The target is a PqqD family protein from Actinomadura.

Target sequence: MTTKYSIARYRAEARREPFAVELDSGDTLAILPPKSASVLELDPSLSTAEVLKRLAGDSYQALVDAVGDEDASVLVAVMKDMQKHFGLGG

Starting nanobody, numbered consecutively along its chain: QVQLQESGGGLVQAGGSLRLSCAASGSTSSIMVMGWYRQAPGKQRELLASILIFGTTKYADSVKDRFTISRDNAKNTVYLQINSLKPEDTAVYYCNSRNPTNGGDDEDYWGQGTQVTVSS

The two are predicted to dock like this:
């Protein structure tokens, strides 16, 4: 039996919920799932900022603004939760 | 601060294998990357393998067919399986972690190293 696969089918079946971060203001920052090309660029040689840019996409600056004054472990915890939420690697 | 402790080095005959371990302690919640380096006498320290906290790995071309990095997040420990060892692999092997700082840059931490000696 030969199975045919299409990008359109995978796109329609994908679960792509934004990663929602509640800010100190009470507003919610909704971070969209990263594009496949950005995920493929993830590499241990990247700086933390370069990894975050690929995960957060257009929301990068807003997230940096939200956590930039926090201890570095806060940033790493957020990045770990983003990775789990989007189902990236493991 | 992160403290790194390597183990598993020793003397082994050419063609043999060893599994190196690196246990991280202290402020381990901010680690983004862990890696293995080595330094032979009179040589510069060279990167062998690294692993991003998300699991992505990278290897130096010289070792990618013989070495495997893996990690156990529950123990904050990374491993380096080193197979088909050659006398040229004789070196001190160092564990490294890379952590973001509050200033926006990353900072490296190093272990004390474990000696691997490969006899012909």
């Amino acid at each position: 039996m030969t199975t045919k696969y299409s990008i359109a089918r995978y796109r329609a079946e994908a679960r792509r919920e934004p990663f929602a971060v509640e800010l100190d203001s009470g507003d919610t920052l909704a971070i969209l799932p990263p594009k496949s090309a950005s995920v493929l660029e993830l590499d241990p040689s990247l700086s933390t900022a370069e990894v975050l840019k690929r995960l957060a996409g257009d929301s990068y600056q807003a997230l940096v603004d939200a956590v930039g004054d926090e201890d570095a472990s806060v940033l790493v915890a957020v990045m770990k939760d983003m990775q789990k939420h989007f189902g990236l690697g493991g | 601060q992160v403290q790194l402790q390597e183990s598993g080095g020793g003397l082994v005959q050419a063609g043999g294998s060893l599994r190196l371990s690196c246990a991280a302690s202290g402020s381990t919640s901010s680690i983004m990357v862990m890696g293995w380096y080595r330094q032979a006498p009179g040589k510069q320290r060279e990167l062998l393998a690294s692993i991003l906290i998300f699991g992505t790995t990278k290897y130096a071309d010289s070792v990618k067919d013989r070495f495997t990095i893996s990690r156990d997040n529950a123990k904050n420990t990374v491993y380096l399986q080193i197979n088909s060892l050659k006398p040229e692999d004789t070196a001190v092997y160092y564990c490294n972690s890379r952590n973001p700082t509050n200033g926006g840059d990353d900072e490296d931490y190093w272990g004390q190293g474990t000696q691997v000696t490969v006899s012909s």

All structures and binding outcomes described here came from computation, and none was measured.

The first step was Thr56→Ile in the binder's CDR2, where threonine only grazed the target's Leu42, Asp43 and Pro44. Predicted binding was improved, and the variant became the working design. Isoleucine settled against Leu42, probably because a larger, nonpolar side chain made a better partner for leucine.

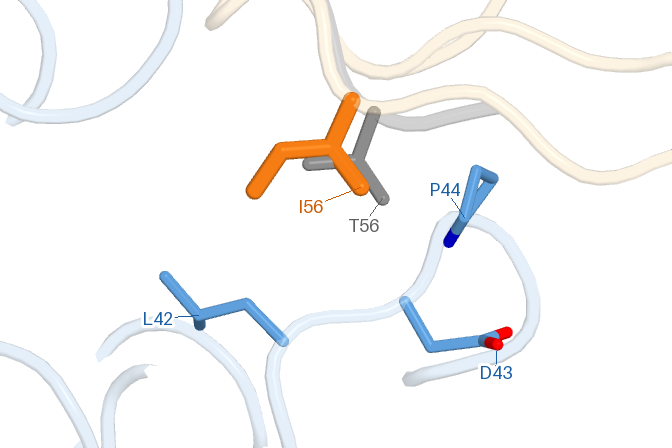
Thr56→Ile beside the target's Leu42, Asp43 and Pro44, with the old side chain gray, the new one orange and target residues blue. In every panel, a dashed line is a polar contact in that particular model; some don't hold up in repeat predictions, and the text doesn't count them.

Next came Phe54→Ile, also in CDR2. Phenylalanine lay against the target's Val51, Leu55, Met79 and Gln83, and its backbone hydrogen-bonded to that of Gly90. The edit was predicted to be harmful and was dropped. Isoleucine kept only Leu55 and Gln83, suggesting that a short, branched side chain could not span this largely hydrophobic patch.

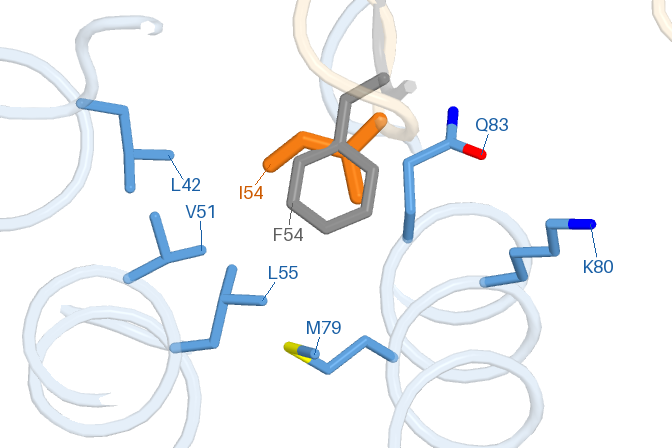
Phe54→Ile with the target's Val51, Leu55, Met79 and Gln83.

Pro100→Ile and Asp106→Ser were made together in CDR3. Proline touched the target's Thr48, Ala72 and Val76, while aspartate hydrogen-bonded to Thr48, including its backbone. Predicted binding was sharply reduced. Isoleucine traded Val76 for Leu75, and serine found no lasting partner. Losing the hydrogen bonds was a plausible cause, though this step could not separate the edits.

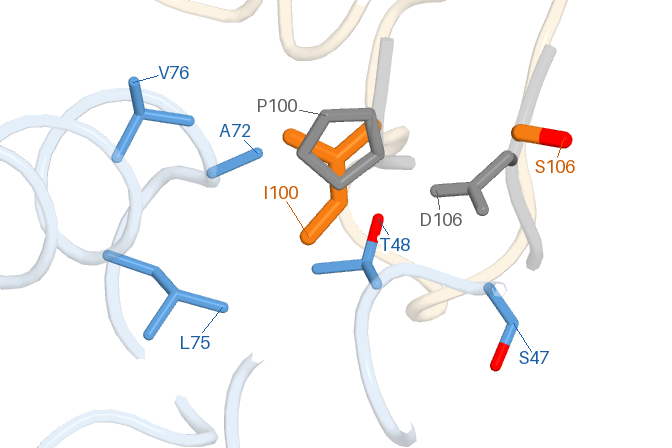
Pro100→Ile and Asp106→Ser near the target's Thr48, Ala72, Leu75 and Val76.

In CDR1, Ser30→Thr altered a residue resting on the target's Ser73. The edit was predicted to be harmless, and the working design kept serine. Threonine reached Ala72 as well, but one extra methyl group apparently added too little to matter.

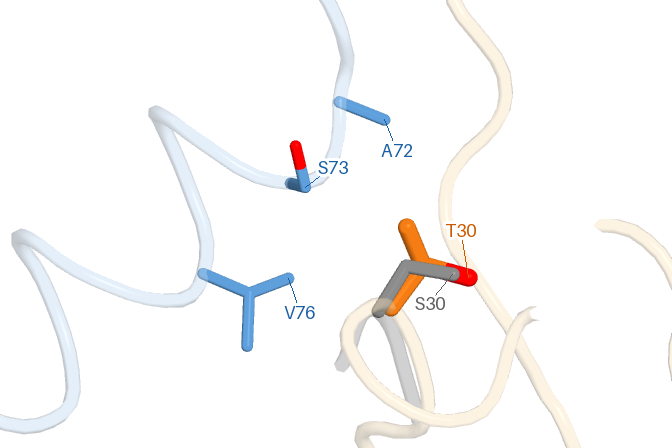
Ser30→Thr beside the target's Ala72 and Ser73.

The following step combined Leu52→Phe and Ile56→Asn in CDR2, where the old residues contacted the target's Pro44 and Leu42, respectively. Predicted binding was reduced. Phenylalanine spread across Leu42, Asp43, Pro44 and Val51, whereas asparagine merely brushed its neighbors. The cost may have come from the bulkier ring, the loss of nonpolar packing on Leu42, or both.

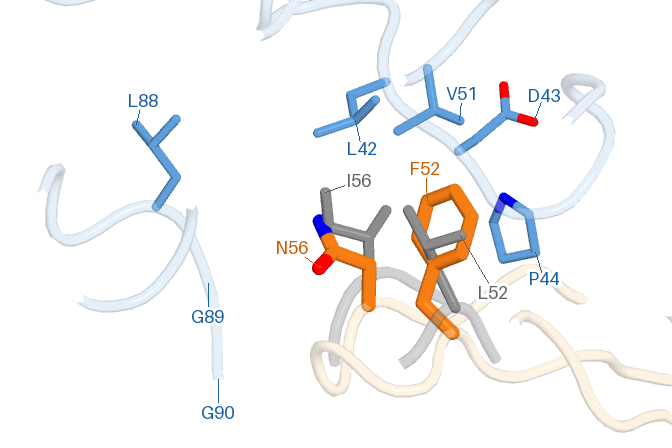
Leu52→Phe and Ile56→Asn around the target's Leu42, Asp43, Pro44 and Val51.

Arg98→Lys was paired with Pro100→Leu in CDR3. Arginine donated hydrogen bonds to the target backbone at Pro44 and Leu46, and proline sat on Thr48, Ala72 and Val76. Predicted binding was essentially unchanged, so neither edit was kept. Lysine preserved both backbone bonds, and leucine added Leu75 to proline's contacts. Each replacement seemed able to do its predecessor's job.

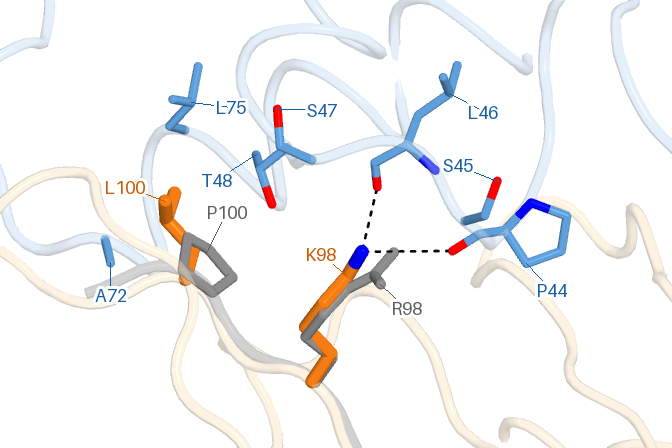
Arg98→Lys and Pro100→Leu with the target's Pro44, Leu46, Thr48, Ala72 and Leu75.

Met32→Tyr in CDR1 came with Arg98→Leu. Methionine nestled among the target's Thr48, Val51, Val76 and Met79, and arginine held the backbone of Pro44 and Leu46. The pair was predicted to be very harmful. No reliable bound arrangement emerged, so explanations were tentative: leucine's side chain cannot donate hydrogen bonds, and tyrosine may have fitted methionine's site poorly.

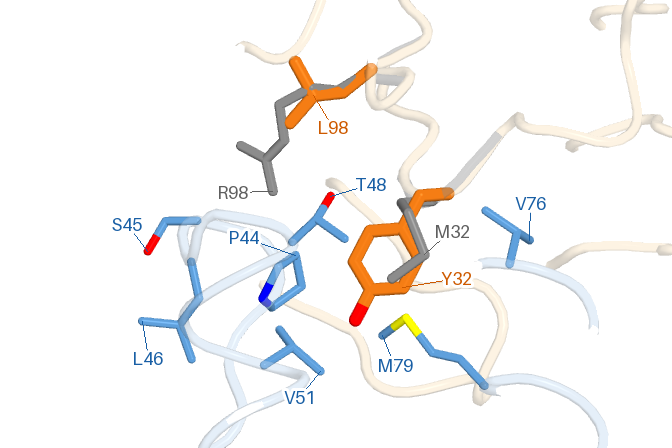
Met32→Tyr and Arg98→Leu with the target's Pro44, Leu46, Thr48, Val51, Val76 and Met79.

Another step made Ser30→Asp and Val33→Trp, at CDR1 positions touching the target's Ser73 and Pro44, respectively. Predicted binding was greatly reduced, and the binder could not be placed with confidence. Tryptophan might have been too large for the space beside Pro44, although the new charge at position 30 could also have contributed.

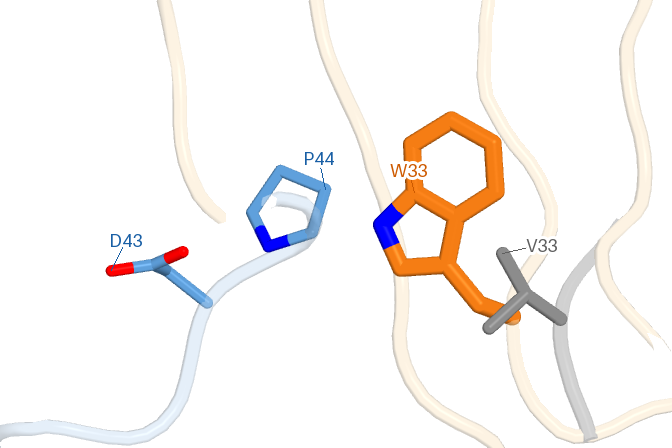
Val33→Trp near the target's Asp43 and Pro44.

Met32→Phe was then tried alone, at the site formed by the target's Thr48, Val51, Val76 and Met79. It was predicted to be harmful. The ring lost Val76, and the binder's neighboring Val33 lost Pro44. Since both side chains are hydrophobic, shape was the likelier issue: flexible methionine can follow a surface that a rigid ring cannot.

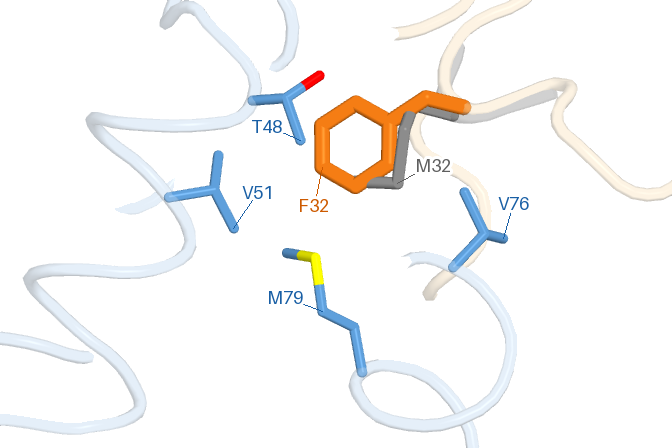
Met32→Phe among the target's Thr48, Val51, Val76 and Met79.

Ser50→Leu and Phe54→Tyr followed in CDR2. Serine touched the target's Pro44, and phenylalanine covered Val51, Leu55, Met79 and Gln83. The result was a large reduction in predicted binding. Leucine added Ser45, while tyrosine gave up Val51 and gained a hydrogen bond to the Met79 backbone. The binder's Val33 again lost Pro44. Crowding there, or a hydroxyl in a nonpolar site, may have outweighed the gains.

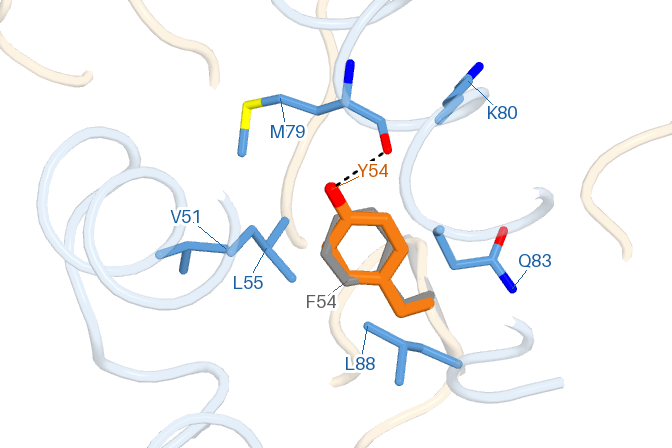
Phe54→Tyr with the target's Val51, Leu55, Met79 and Gln83.

Leu52→Trp and Arg98→Gln both concerned the target loop around Pro44, which leucine touched and whose backbone arginine bonded. Together they were predicted to be strongly harmful. With no dependable model of the complex, the cause remained open. Tryptophan added considerable bulk, and glutamine, though a hydrogen-bond donor, lacked arginine's reach and charge.

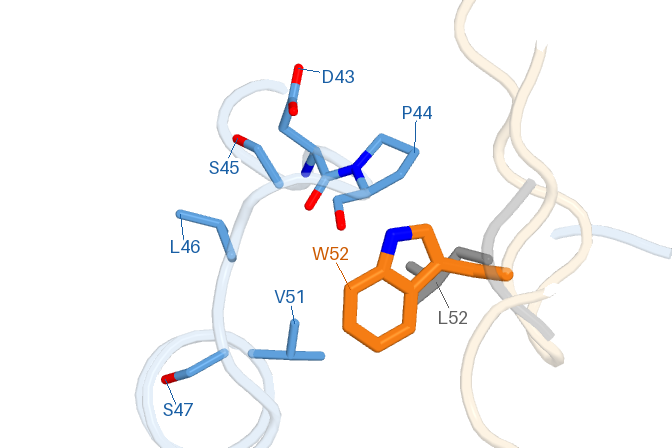
Leu52→Trp beside the target loop from Asp43 to Ser47, and Val51.

Ile56→Phe was combined with Asn102→Leu in CDR3. Isoleucine leaned on the target's Leu42, and asparagine hydrogen-bonded to the backbone of Ala72. Predicted binding was much reduced. Phenylalanine reached Leu42, Gly89 and Gly90, while leucine lay against Ala49, Val64 and Leu75 without the hydrogen bond. The binder's Arg98 also lost its bond to Leu46, hinting that the new packing had displaced CDR3.

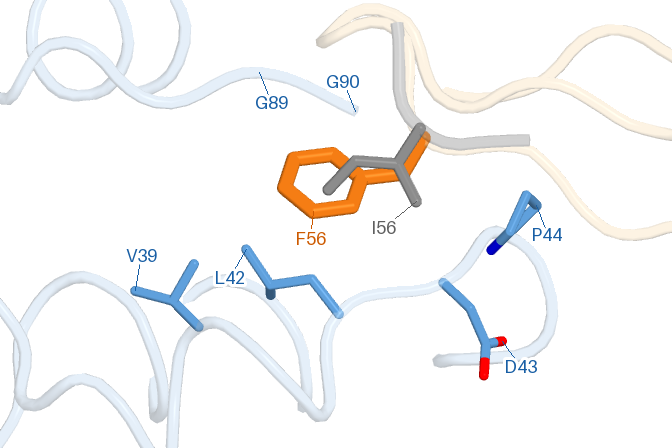
Ile56→Phe with the target's Leu42, Gly89 and Gly90.

The adjacent CDR2 edits Gly55→Asn and Ile56→Tyr came next. Glycine scarcely met the target's Gly90, and isoleucine contacted Leu42. The pair was predicted to be helpful, and both edits entered the working design. Asparagine rested on Gly90, while tyrosine touched Leu42 and Gly89 and hydrogen-bonded to the Gly89 backbone. Glycines leave their backbone accessible, which probably suited these polar groups, though neither edit could be credited alone.

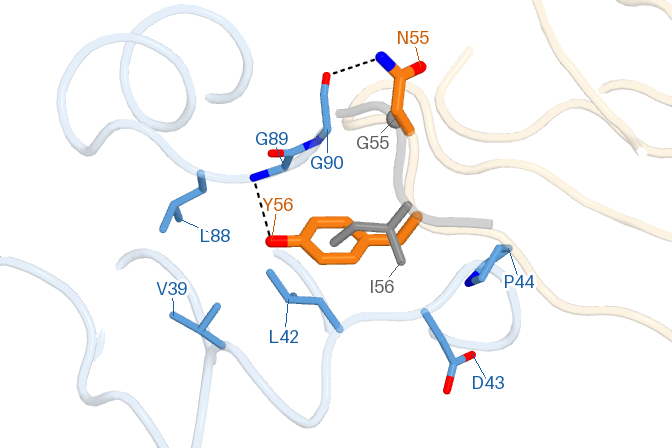
Gly55→Asn and Ile56→Tyr near the target's Leu42, Gly89 and Gly90.

Pro100→Ile returned by itself, replacing the proline on the target's Thr48, Ala72 and Val76. Predicted binding was about the same, and proline stayed. Isoleucine lost Val76, while the binder's Asn102 gained a hydrogen bond to the target's Asp71. This tolerance pointed to Asp106→Ser as the likelier cause of the earlier loss, although CDR2 had since changed.

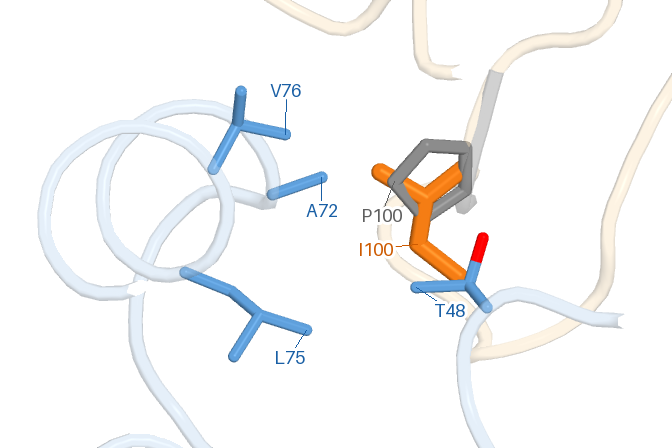
Pro100→Ile with the target's Thr48, Ala72, Leu75 and Val76.

Ser30→Thr and Pro100→Leu were then joined. Serine touched the target's Ser73, and proline the neighboring patch of Thr48, Ala72 and Val76. Predicted binding was improved, and both edits were carried forward. Threonine added Ala72, leucine added Leu75, and the binder's Asn102 bonded to Asp71. Both edits had appeared in neutral steps, so the benefit may have depended on their covering this helix together, or on the altered CDR2.

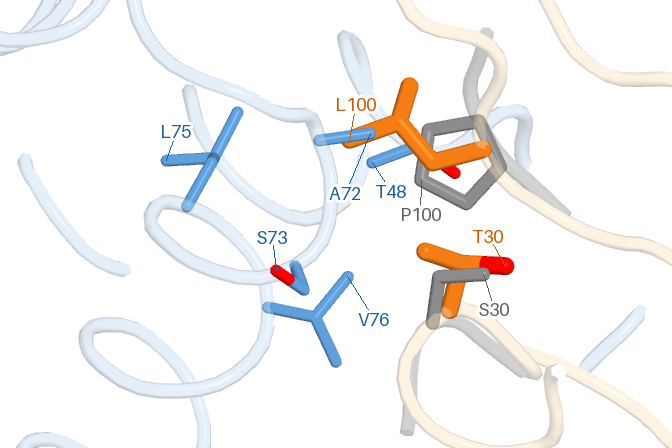
Ser30→Thr and Pro100→Leu against the target's Thr48, Ala72, Ser73, Leu75 and Val76.

Leu52→Phe was tested alone, with leucine now touching the target's Pro44 and Val51. It was predicted to be very harmful. The ring kept both partners and added Leu42 and Asp43, and the binder's Lys58 formed a salt bridge with Asp43. These contacts did not explain the loss, though the ring may have fitted only with strain.

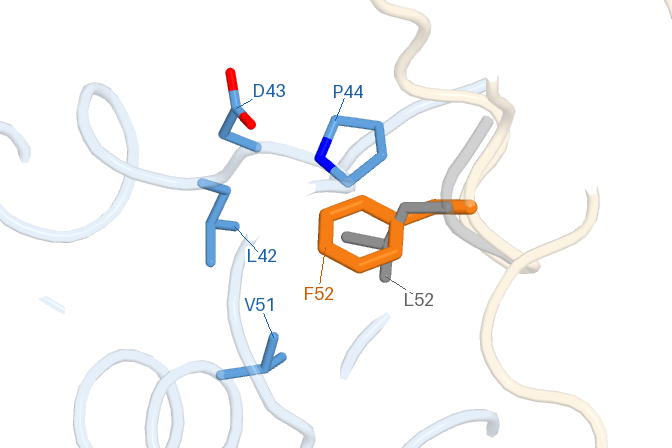
Leu52→Phe beside the target's Leu42, Asp43, Pro44 and Val51.

Thr30→Val accompanied Arg98→Trp. Threonine lay on the target's Ala72 and Ser73, and arginine bonded to the backbone of Pro44 and Leu46. Predicted binding was severely reduced, with no trustworthy placement of the binder. Valine resembles threonine in size, so suspicion fell mainly on the replacement of a slender, charged donor by a bulky ring.

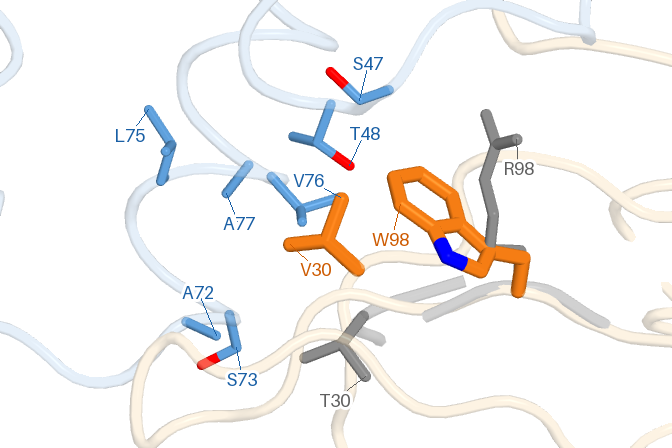
Thr30→Val and Arg98→Trp, laid onto the earlier design's pose, near the target's Thr48, Ala72, Ser73 and Val76.

Leu52→Phe was also paired with Asp106→Gly, changing the contact with the target's Pro44 and Val51 and the residue bonded to Thr48. The combination was predicted to be highly harmful, and the bound geometry was uncertain. Glycine had no side chain to bond with, but the phenylalanine edit alone could have accounted for a large loss.

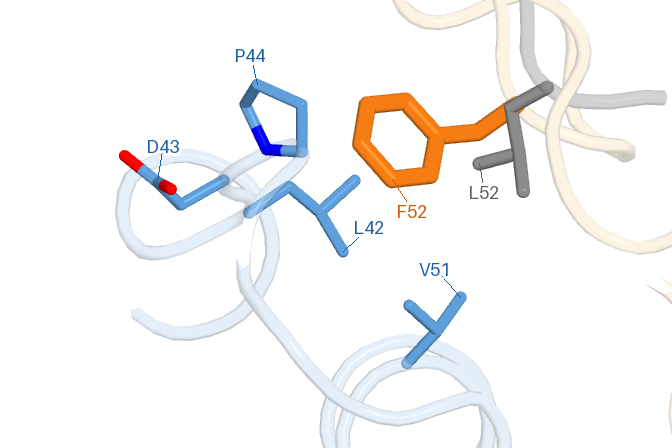
Leu52→Phe with the target's Leu42, Asp43, Pro44 and Val51.

The best design carried Ser30→Thr, Gly55→Asn, Thr56→Tyr and Pro100→Leu. Its interface was modelled confidently, and its predicted binding was greatly improved over the start.

Final sequence: QVQLQESGGGLVQAGGSLRLSCAASGSTSTIMVMGWYRQAPGKQRELLASILIFNYTKYADSVKDRFTISRDNAKNTVYLQINSLKPEDTAVYYCNSRNLTNGGDDEDYWGQGTQVTVSS

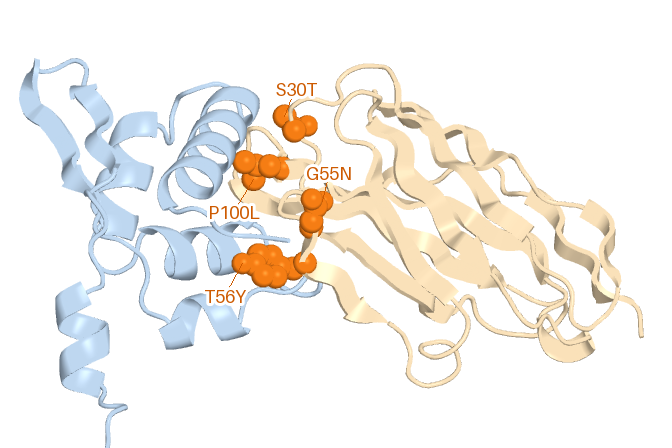
The whole final complex, with the target pale blue, the binder pale orange and side chains that differ from the start shown as orange spheres.

Against this target, the predictions favored a closely fitted hydrophobic center. Flexible Met32 of the binder suited the target's Thr48, Val76 and Met79, and aromatic Phe54 suited Leu55, Met79 and Gln83. Around the target's Pro44, the binder's modestly sized Val33, Ser50 and Leu52 were best left alone.

Beyond that center, they favored backbone hydrogen bonds: a long, positive donor at binder position 98 for the target's Pro44 and Leu46, Asp106 for Thr48, and Asn102 for Ala72. This evidence came from paired edits and was therefore less direct. The predicted gains lay at the margins, where Asn55 and Tyr56 met the target's Leu42, Gly89 and Gly90, and Thr30 and Leu100 together covered the helix from Ala72 to Val76.

The predictions argued against aromatic rings at binder positions 32 and 52, isoleucine at 54, and combinations that added bulk beside the target's Pro44 or removed those hydrogen bonds. A longer list of contacts was no guarantee of improved predicted binding.